The target was a thioredoxin-like fold domain-containing protein from Chloroflexota.

Target sequence: MNSETTAATEAAAGVAAGDTPPPPITLDIFITQHCGNCAYAHEVAADIRQRYPQIRVRLIDLQCTTEPIPEAVFATPTYLLNGRVWSLGNPSPTQIQETLATLCLH

Starting antibody Fv, with heavy (H:) and light (L:) chains each numbered sequentially: VH: EVKLEESGGGLVQPGGSLKLSCAASGFTFSKYFMSWVRQTPDKRLELVAATDGGGSVAYYPDSVKGRFTISRDRAKNTLYLQMSSLKSEDTAMYYCTRGLPGSDYVFDYWGQGTLVTVSA VL: DIVMTQSQKFMSTSVGDRVTVTCKASQNIYNALAWYQQKPGQSPKGLIYSATNRLSGVPDRFIGSGSGTDFTLTISNVQSGDLAEYFCQQYVQQPITFGAGTKLELK

Co-folded model of the target and the binder:
Amino acid sequence: MNSETTAATEAAAGVAAGDTPPPPITLDIFITQHCGNCAYAHEVAADIRQRYPQIRVRLIDLQCTTEPIPEAVFATPTYLLNGRVWSLGNPSPTQIQETLATLCLH
Amino acid sequence: EVKLEESGGGLVQPGGSLKLSCAASGFTFSKYFMSWVRQTPDKRLELVAATDGGGSVAYYPDSVKGRFTISRDRAKNTLYLQMSSLKSEDTAMYYCTRGLPGSDYVFDYWGQGTLVTVSA
Amino acid sequence: DIVMTQSQKFMSTSVGDRVTVTCKASQNIYNALAWYQQKPGQSPKGLIYSATNRLSGVPDRFIGSGSGTDFTLTISNVQSGDLAEYFCQQYVQQPITFGAGTKLELK
Repeated sequence: MNSETTAATEAAAGVAAGDTPPPPITLDIFITQHCGNCAYAHEVAADIRQRYPQIRVRLIDLQCTTEPIPEAVFATPTYLLNGRVWSLGNPSPTQIQETLATLCLH
Repeated sequence: EVKLEESGGGLVQPGGSLKLSCAASGFTFSKYFMSWVRQTPDKRLELVAATDGGGSVAYYPDSVKGRFTISRDRAKNTLYLQMSSLKSEDTAMYYCTRGLPGSDYVFDYWGQGTLVTVSA
Repeated sequence: DIVMTQSQKFMSTSVGDRVTVTCKASQNIYNALAWYQQKPGQSPKGLIYSATNRLSGVPDRFIGSGSGTDFTLTISNVQSGDLAEYFCQQYVQQPITFGAGTKLELK
């Protein structure tokens, strides 16, 4: 049932039926427009997308989202790596490298 | 009126343990990001622990990670800092702080502080 | 770690004057900067967040400005009660860090 034909996004159509890719590593970054340190979160997202293209990075604006907000998201920015809180506030460059370089070696 | 009252400080030997308490009143405790900030004798300020309103997530800098544990009792409106493996460089005034809504690492209210002295 | 530098440890001024306390970040912190006031024998008190926004109860004579790496706290019409130490703080990324403080003294 990959033919969700609303729209022109053919993301599911690009994957052959007999080739199941491993689950993506996901990084959800929860922000608001009133959050004083959320501007930098956009730059963190861009950097991670470039350096770790296997990670699906989403910036989720709590004021605009229709998705259920995970209970663990209480403050912004909050970073959830594979659904678990990874950083409360923006991570340091060292934390990014230590965690994501290790995770992406496998 | 927002009030934060710390207690539990004292003199302790290196390697010892101490538990600080912070009684909170005048606001809905469970809705606020809460932190411990210390001020060393040279007046330098350092965040040493922070937790969300539910107490489910915590942050610690590397200087105290593995040695300090922040917790909260939402029924008693009390924030705690359990300190272990204390070192002389942990000597400081320890402040309980409340996070500003929308900018949780901006500390809008501070308690009076409780002094911790780590000395042989 | 982001280093917050307050290059002047002490500043002298007179009642009614205008004084400017500076704070420099070692890298871009956007507007994620707060200022705190600590009067002698007291705990710190929040003054400014987001570089320019006064916290509740802070008089209009406290004016924050700057973005990026260079920030100032200006106190216009200095009062005798403004004798205090002033600290800047970045909160753009972990670990959050504070400047070493600037002590304001009245002449």

All structures and binding effects described here were computed, not measured.

## Design 1: H:S103F

Here H:S103F lowered predicted binding. The serine, in CDR-H3, had only grazed target G36, and with phenylalanine the complex could not be placed reliably. A rigid ring may have been hard to accommodate there. The starting antibody remained the parent sequence.

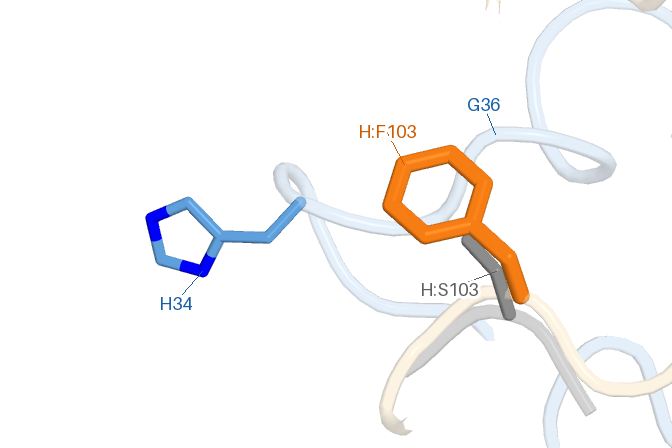
H:S103F near target H34 and G36, with the old side chain gray, the new one orange and target residues blue. Throughout, dashed lines are the polar contacts of just the one model drawn; the description keeps to bonds found in a majority of the models.

## Design 2: H:Y32S

With H:Y32S, the complex was expected to be about as stable as before. Tyrosine and serine alike only brushed target F74 from CDR-H1, suggesting that the ring contributed little. Elsewhere, H:D104 picked up packing against target A75. The edit was not kept.

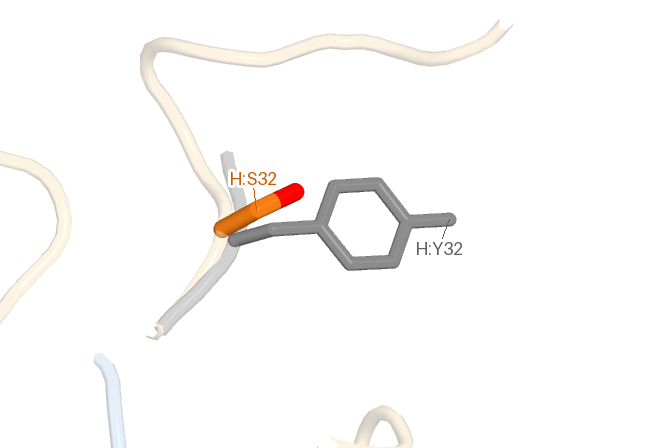
H:Y32S, with the old binder laid onto the new pose and no target residue close enough to draw.

## Design 3: H:G102F

The H:G102F variant was predicted to gain affinity. The CDR-H3 glycine had lain loosely beside target H34, C35 and G36. The phenylalanine hydrogen-bonded through its backbone to T76, while H:Y105 gained packing on L88. Since the ring made no steady contact, replacing a flexible glycine may have helped by settling the loop. This became the parent sequence.

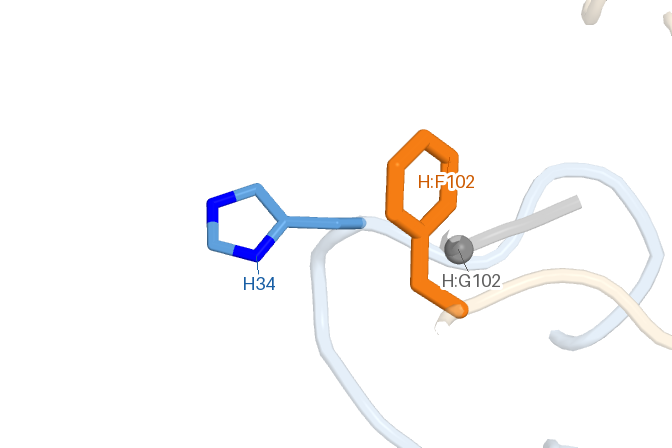
H:G102F beside target H34.

## Design 4: H:S103R+H:D104H

Following H:S103R+H:D104H, predicted binding was greatly enhanced. H:D104 had rested against target A75, T76, P77 and G89, hydrogen-bonding to the G89 backbone. Histidine kept A75 and G89, reached the hydrophobic F74 and L88, and hydrogen-bonded to T78 and the P77 backbone. H:R103, like the serine before it, touched the target only lightly, and L:Y30 lost its packing on E43.

A ring plausibly suited this largely nonpolar patch better than a carboxylate, which is costly to bury, but the edits were not tested separately. Both entered the parent sequence.

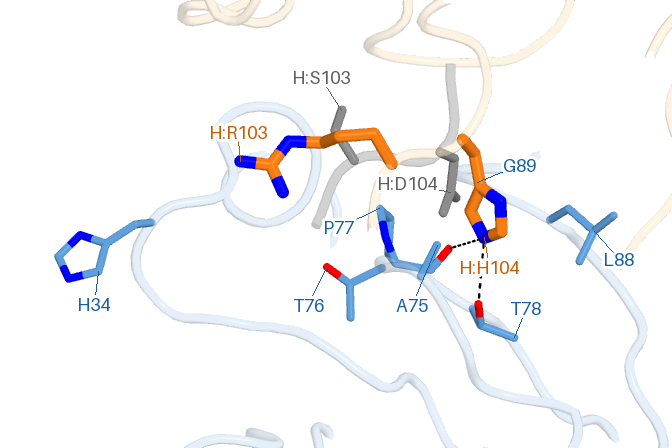
H:S103R+H:D104H among target H34, A75, T76, P77, T78, L88 and G89.

## Design 5: H:H104F+L:Q94K

In the parent sequence, H:H104F+L:Q94K seemed inconsequential for modelled binding. Phenylalanine covered the histidine's patch plus target T76 and P77, but gave up the hydrogen bonds. In CDR-L3, lysine preserved the glutamine's bonds to S87 and the backbones of L88 and N90, losing the one to Q95. Either both replacements were tolerated or their effects cancelled. Neither was kept.

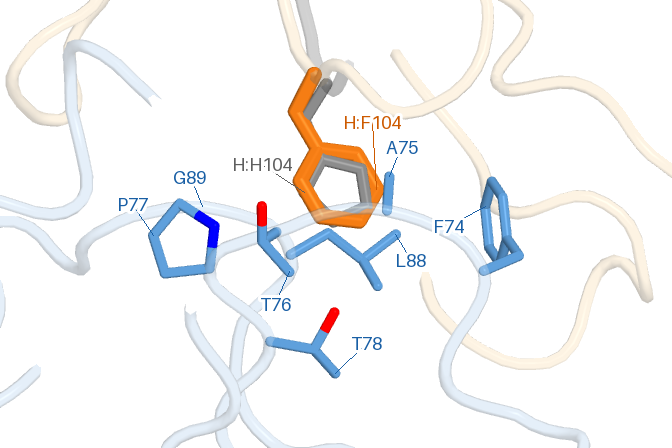
H:H104F against target F74, A75, T76, P77, T78, L88 and G89.

## Design 6: H:Y32H

The H:Y32H variant was computed to bind about as tightly as the parent sequence. The tyrosine's faint contact with target F74 disappeared, and histidine found no lasting partner. As with serine earlier, this position appeared peripheral, and tyrosine stayed.

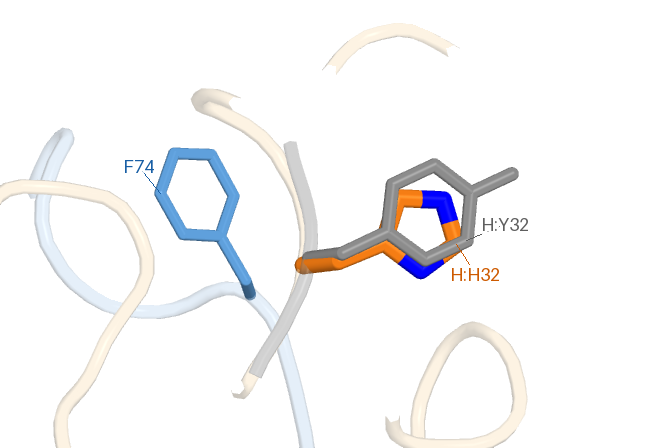
H:Y32H near target F74.

## Design 7: H:F33Y+L:Y30D+L:A32D+L:Q94D

Here H:F33Y+L:Y30D+L:A32D+L:Q94D sharply lowered predicted binding, leaving no dependable pose. H:F33 had packed on target L88 and L:A32 on N37. L:Y30 had lain against A39 and Y40 and hydrogen-bonded to E43, while L:Q94 had bonded to S87, L88, N90 and Q95.

Aspartate at L:30 could have repelled E43, and the other aspartates may have buried unpaired charge. No single edit could be blamed, and all were discarded.

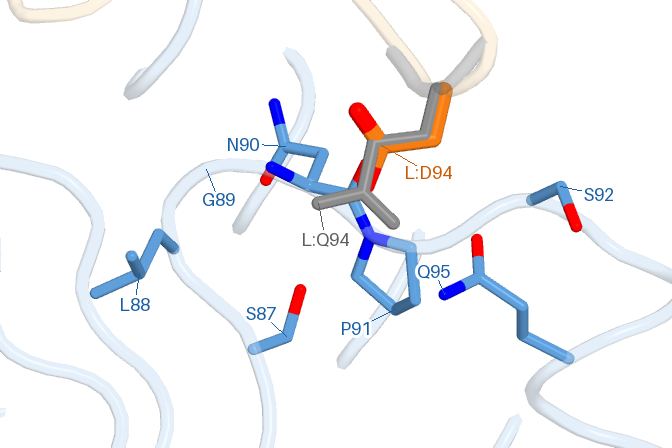
L:Q94D, with the variant laid onto the earlier pose, beside target S87, L88, G89, N90, P91, S92 and Q95.

## Design 8: L:Q94Y

With L:Q94Y alone, the complex was expected to be far less stable. Glutamine had tied CDR-L3 to target S87 and Q95 and the backbones of L88 and N90, whereas the tyrosine variant had no convincing pose. Given the earlier lysine result, this site probably needed a slender, flexible hydrogen-bond donor and could not house a ring. Glutamine stayed.

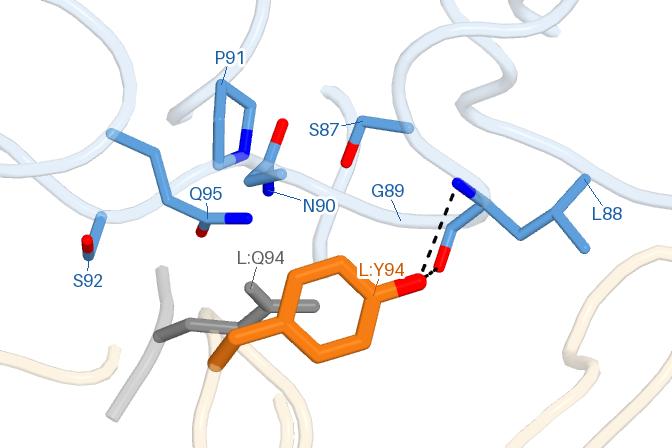
L:Q94Y beside target S87, L88, G89, N90, P91, S92 and Q95.

## Design 9: H:S56R

The H:S56R variant was predicted to keep roughly the affinity of the parent sequence. Serine had made no persistent contact from CDR-H2, while the longer arginine reached target A72. Such a small contact at the rim apparently added little, and the edit was not adopted here.

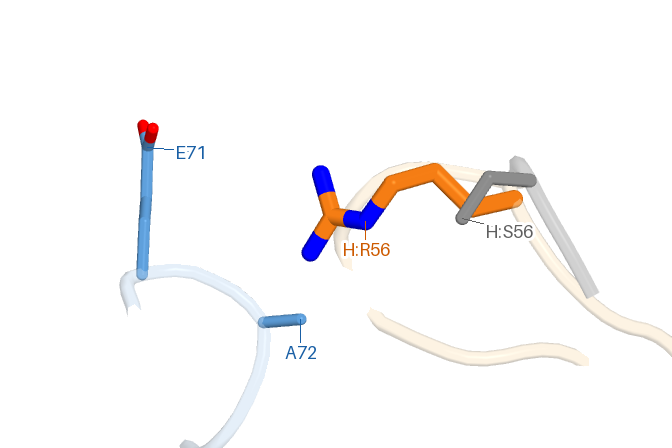
H:S56R near target E71 and A72.

## Design 10: H:T51E+L:Y30W

Following H:T51E+L:Y30W, predicted binding was greatly reduced, and no pose could be trusted. H:T51 had just touched target L88, so glutamate may have put charge beside a hydrophobic surface. Tryptophan at L:30 was bulkier than the tyrosine lying on A39 and Y40 and lacked the hydroxyl suited to bonding with E43. Either edit could have been responsible, and neither was kept.

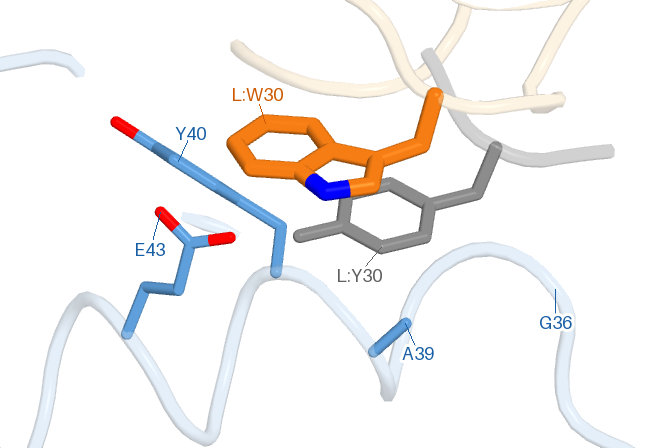
L:Y30W beside target G36, A39, Y40 and E43.

## Design 11: H:G53A

Placed in the parent sequence, H:G53A appeared to make little difference to computed binding. The added methyl turned a glancing CDR-H2 contact with target F74 into real packing. There was evidently room for it, but the extra contact brought no clear benefit, and glycine was retained.

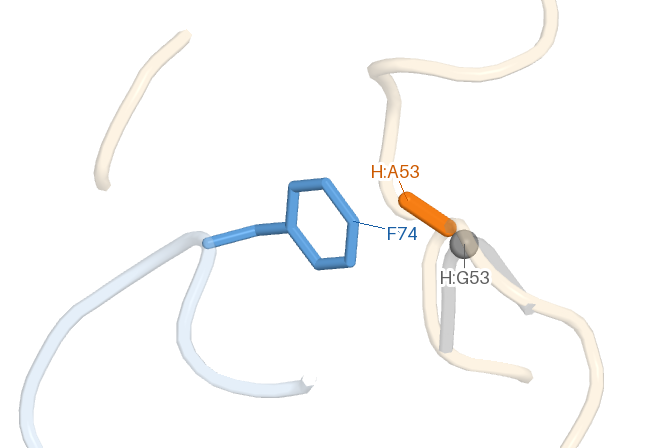
H:G53A against target F74.

## Design 12: H:V57P

The H:V57P variant was modelled to bind far less tightly than the parent sequence. Valine had packed on V85 and L88 of a target strand, whereas proline held no steady contact. The hydrogen bonds from H:H104 to T78 and from L:Y30 to E43 also vanished. Proline's constrained backbone may have distorted CDR-H2 and shifted the whole interface. Valine stayed.

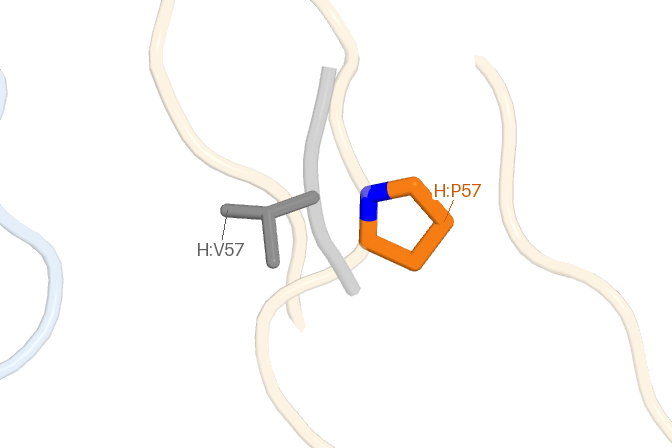
H:V57P, with the old binder laid onto the new pose and no target residue close enough to draw.

## Design 13: H:F33M+H:S56R+L:Q93H+L:I96V

Here H:F33M+H:S56R+L:Q93H+L:I96V raised predicted binding. Methionine preserved the phenylalanine's packing on target L88, and arginine, unlike serine, reached A72 and V85. L:H93 gave up the glutamine's hydrogen bond to Y40 but packed on both Y40 and N90. Neither residue at L:96 made steady contact.

Elsewhere, H:Y59 gained packing on Q95 and L:Y30 regained it on E43, while H:H104 and H:Y105 lost their bonds to the P77 and L88 backbones, respectively. Broader packing may have outweighed those losses. H:S56R had been neutral alone, and the gain could not be assigned to any one edit. All four entered the parent sequence.

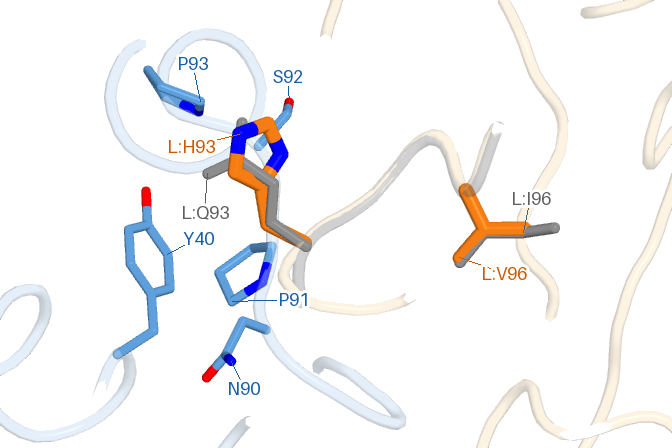
L:Q93H+L:I96V with target Y40, N90, P91, S92 and P93.

## Design 14: H:V57W+L:H93I

With H:V57W+L:H93I, the complex was expected to be less stable. Tryptophan extended the valine's footprint across target V85 to L88 and hydrogen-bonded to the W86 backbone. Isoleucine kept Y40 but exchanged N90 for S92. Although H:H104, L:V92 and L:Q94 gained contacts, H:D52 lost its packing on F74, and H:R56 left A72 and V85. The large indole may have displaced its CDR-H2 neighbours, though the isoleucine could also have been costly. Both edits were dropped.

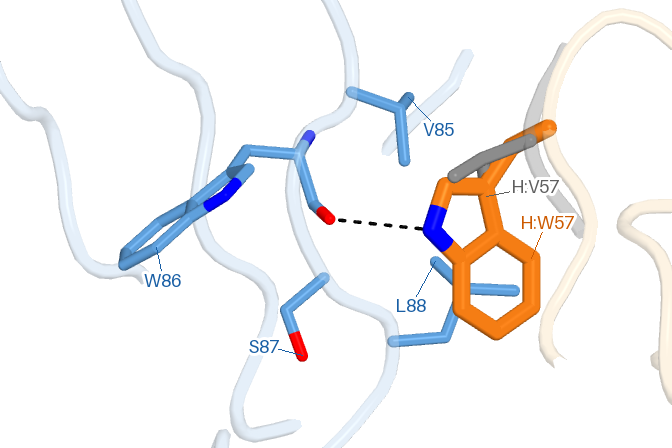
H:V57W along target V85, W86, S87 and L88.

## Design 15: H:S30V+H:V57I

The H:S30V+H:V57I variant was predicted to retain about the same affinity. Valine at H:30 skimmed target E71 as well as the F74 that serine had brushed. Isoleucine kept the packing on V85 and L88 and added W86, consistent with a branched aliphatic residue suiting this strand. The parent sequence was unchanged.

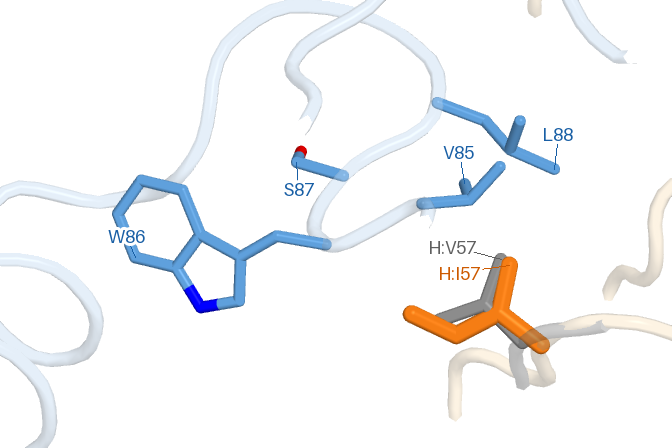
H:V57I along target V85, W86, S87 and L88.

## Design 16: H:D52G+H:R103M

Following H:D52G+H:R103M, predicted binding was reduced. H:D52 had packed on target F74 and L88, which glycine scarcely reached. H:R103, by now packing on C35 and hydrogen-bonding to the H34 backbone, gave way to a methionine that only grazed A75 and T76. H:R56 and H:Y59 also lost their packing. H:H104 and H:Y105 recovered their bonds to the target backbone, apparently without making up the difference. The edits' separate effects were unresolved, and neither was kept.

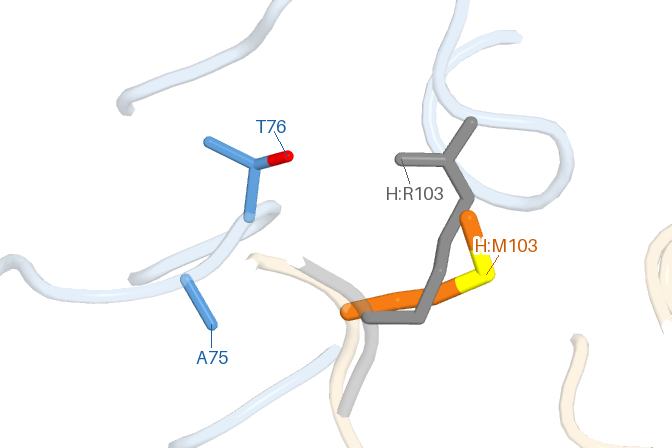
H:R103M near target A75 and T76, with the old binder laid onto the new pose.

## The overall best and the target's preferences

Design 13 was the best, carrying H:F33M+H:S56R+H:G102F+H:S103R+H:D104H+L:Q93H+L:I96V. It had a confidently modelled interface and far stronger predicted binding than the starting antibody.

Final sequence: VH: EVKLEESGGGLVQPGGSLKLSCAASGFTFSKYMMSWVRQTPDKRLELVAATDGGGRVAYYPDSVKGRFTISRDRAKNTLYLQMSSLKSEDTAMYYCTRGLPFRHYVFDYWGQGTLVTVSA VL: DIVMTQSQKFMSTSVGDRVTVTCKASQNIYNALAWYQQKPGQSPKGLIYSATNRLSGVPDRFIGSGSGTDFTLTISNVQSGDLAEYFCQQYVHQPVTFGAGTKLELK

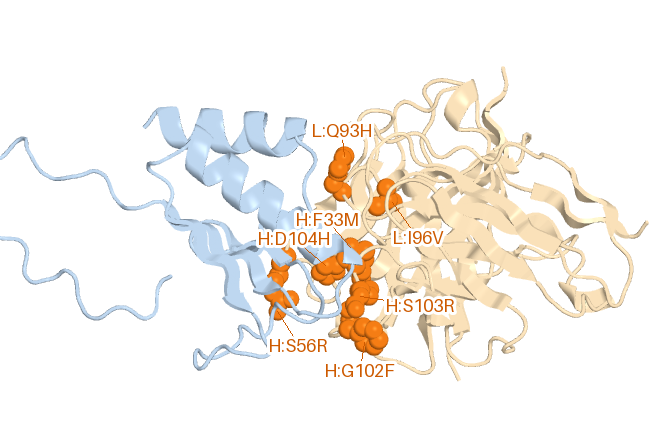
The whole final complex, with the target pale blue, the binder pale orange and side chains differing from the start as orange spheres.

On the heavy chain, the predictions favored covering target F74, A75, V85 and L88, with a ring at H:104, valine or isoleucine at H:57 and a hydrophobic residue such as methionine at H:33. Aspartate at H:52 added packing on the same patch. Phenylalanine was preferred to glycine at H:102, where the backbone bonded to T76, and the best design used arginine at H:103 to reach target H34 and C35.

On the light chain, they favored retaining tyrosine at L:30 against the helix bearing A39, Y40 and E43, and glutamine, or possibly lysine, at L:94 for hydrogen bonding around S87 to N90. L:A32 and L:Y91 met N37, while L:V92 and L:H93 engaged Y40 and N90.

The predictions argued against phenylalanine at H:103, proline at H:57 and tyrosine at L:94. Less certainly, because these came in combinations, they disfavored new acidic residues at the interface, tryptophan at L:30 or H:57, and removing H:D52 and H:R103 together. Edits at the rim, at H:30, H:32, H:53 and H:56, offered little evident gain, and added contact alone did not ensure tighter predicted binding.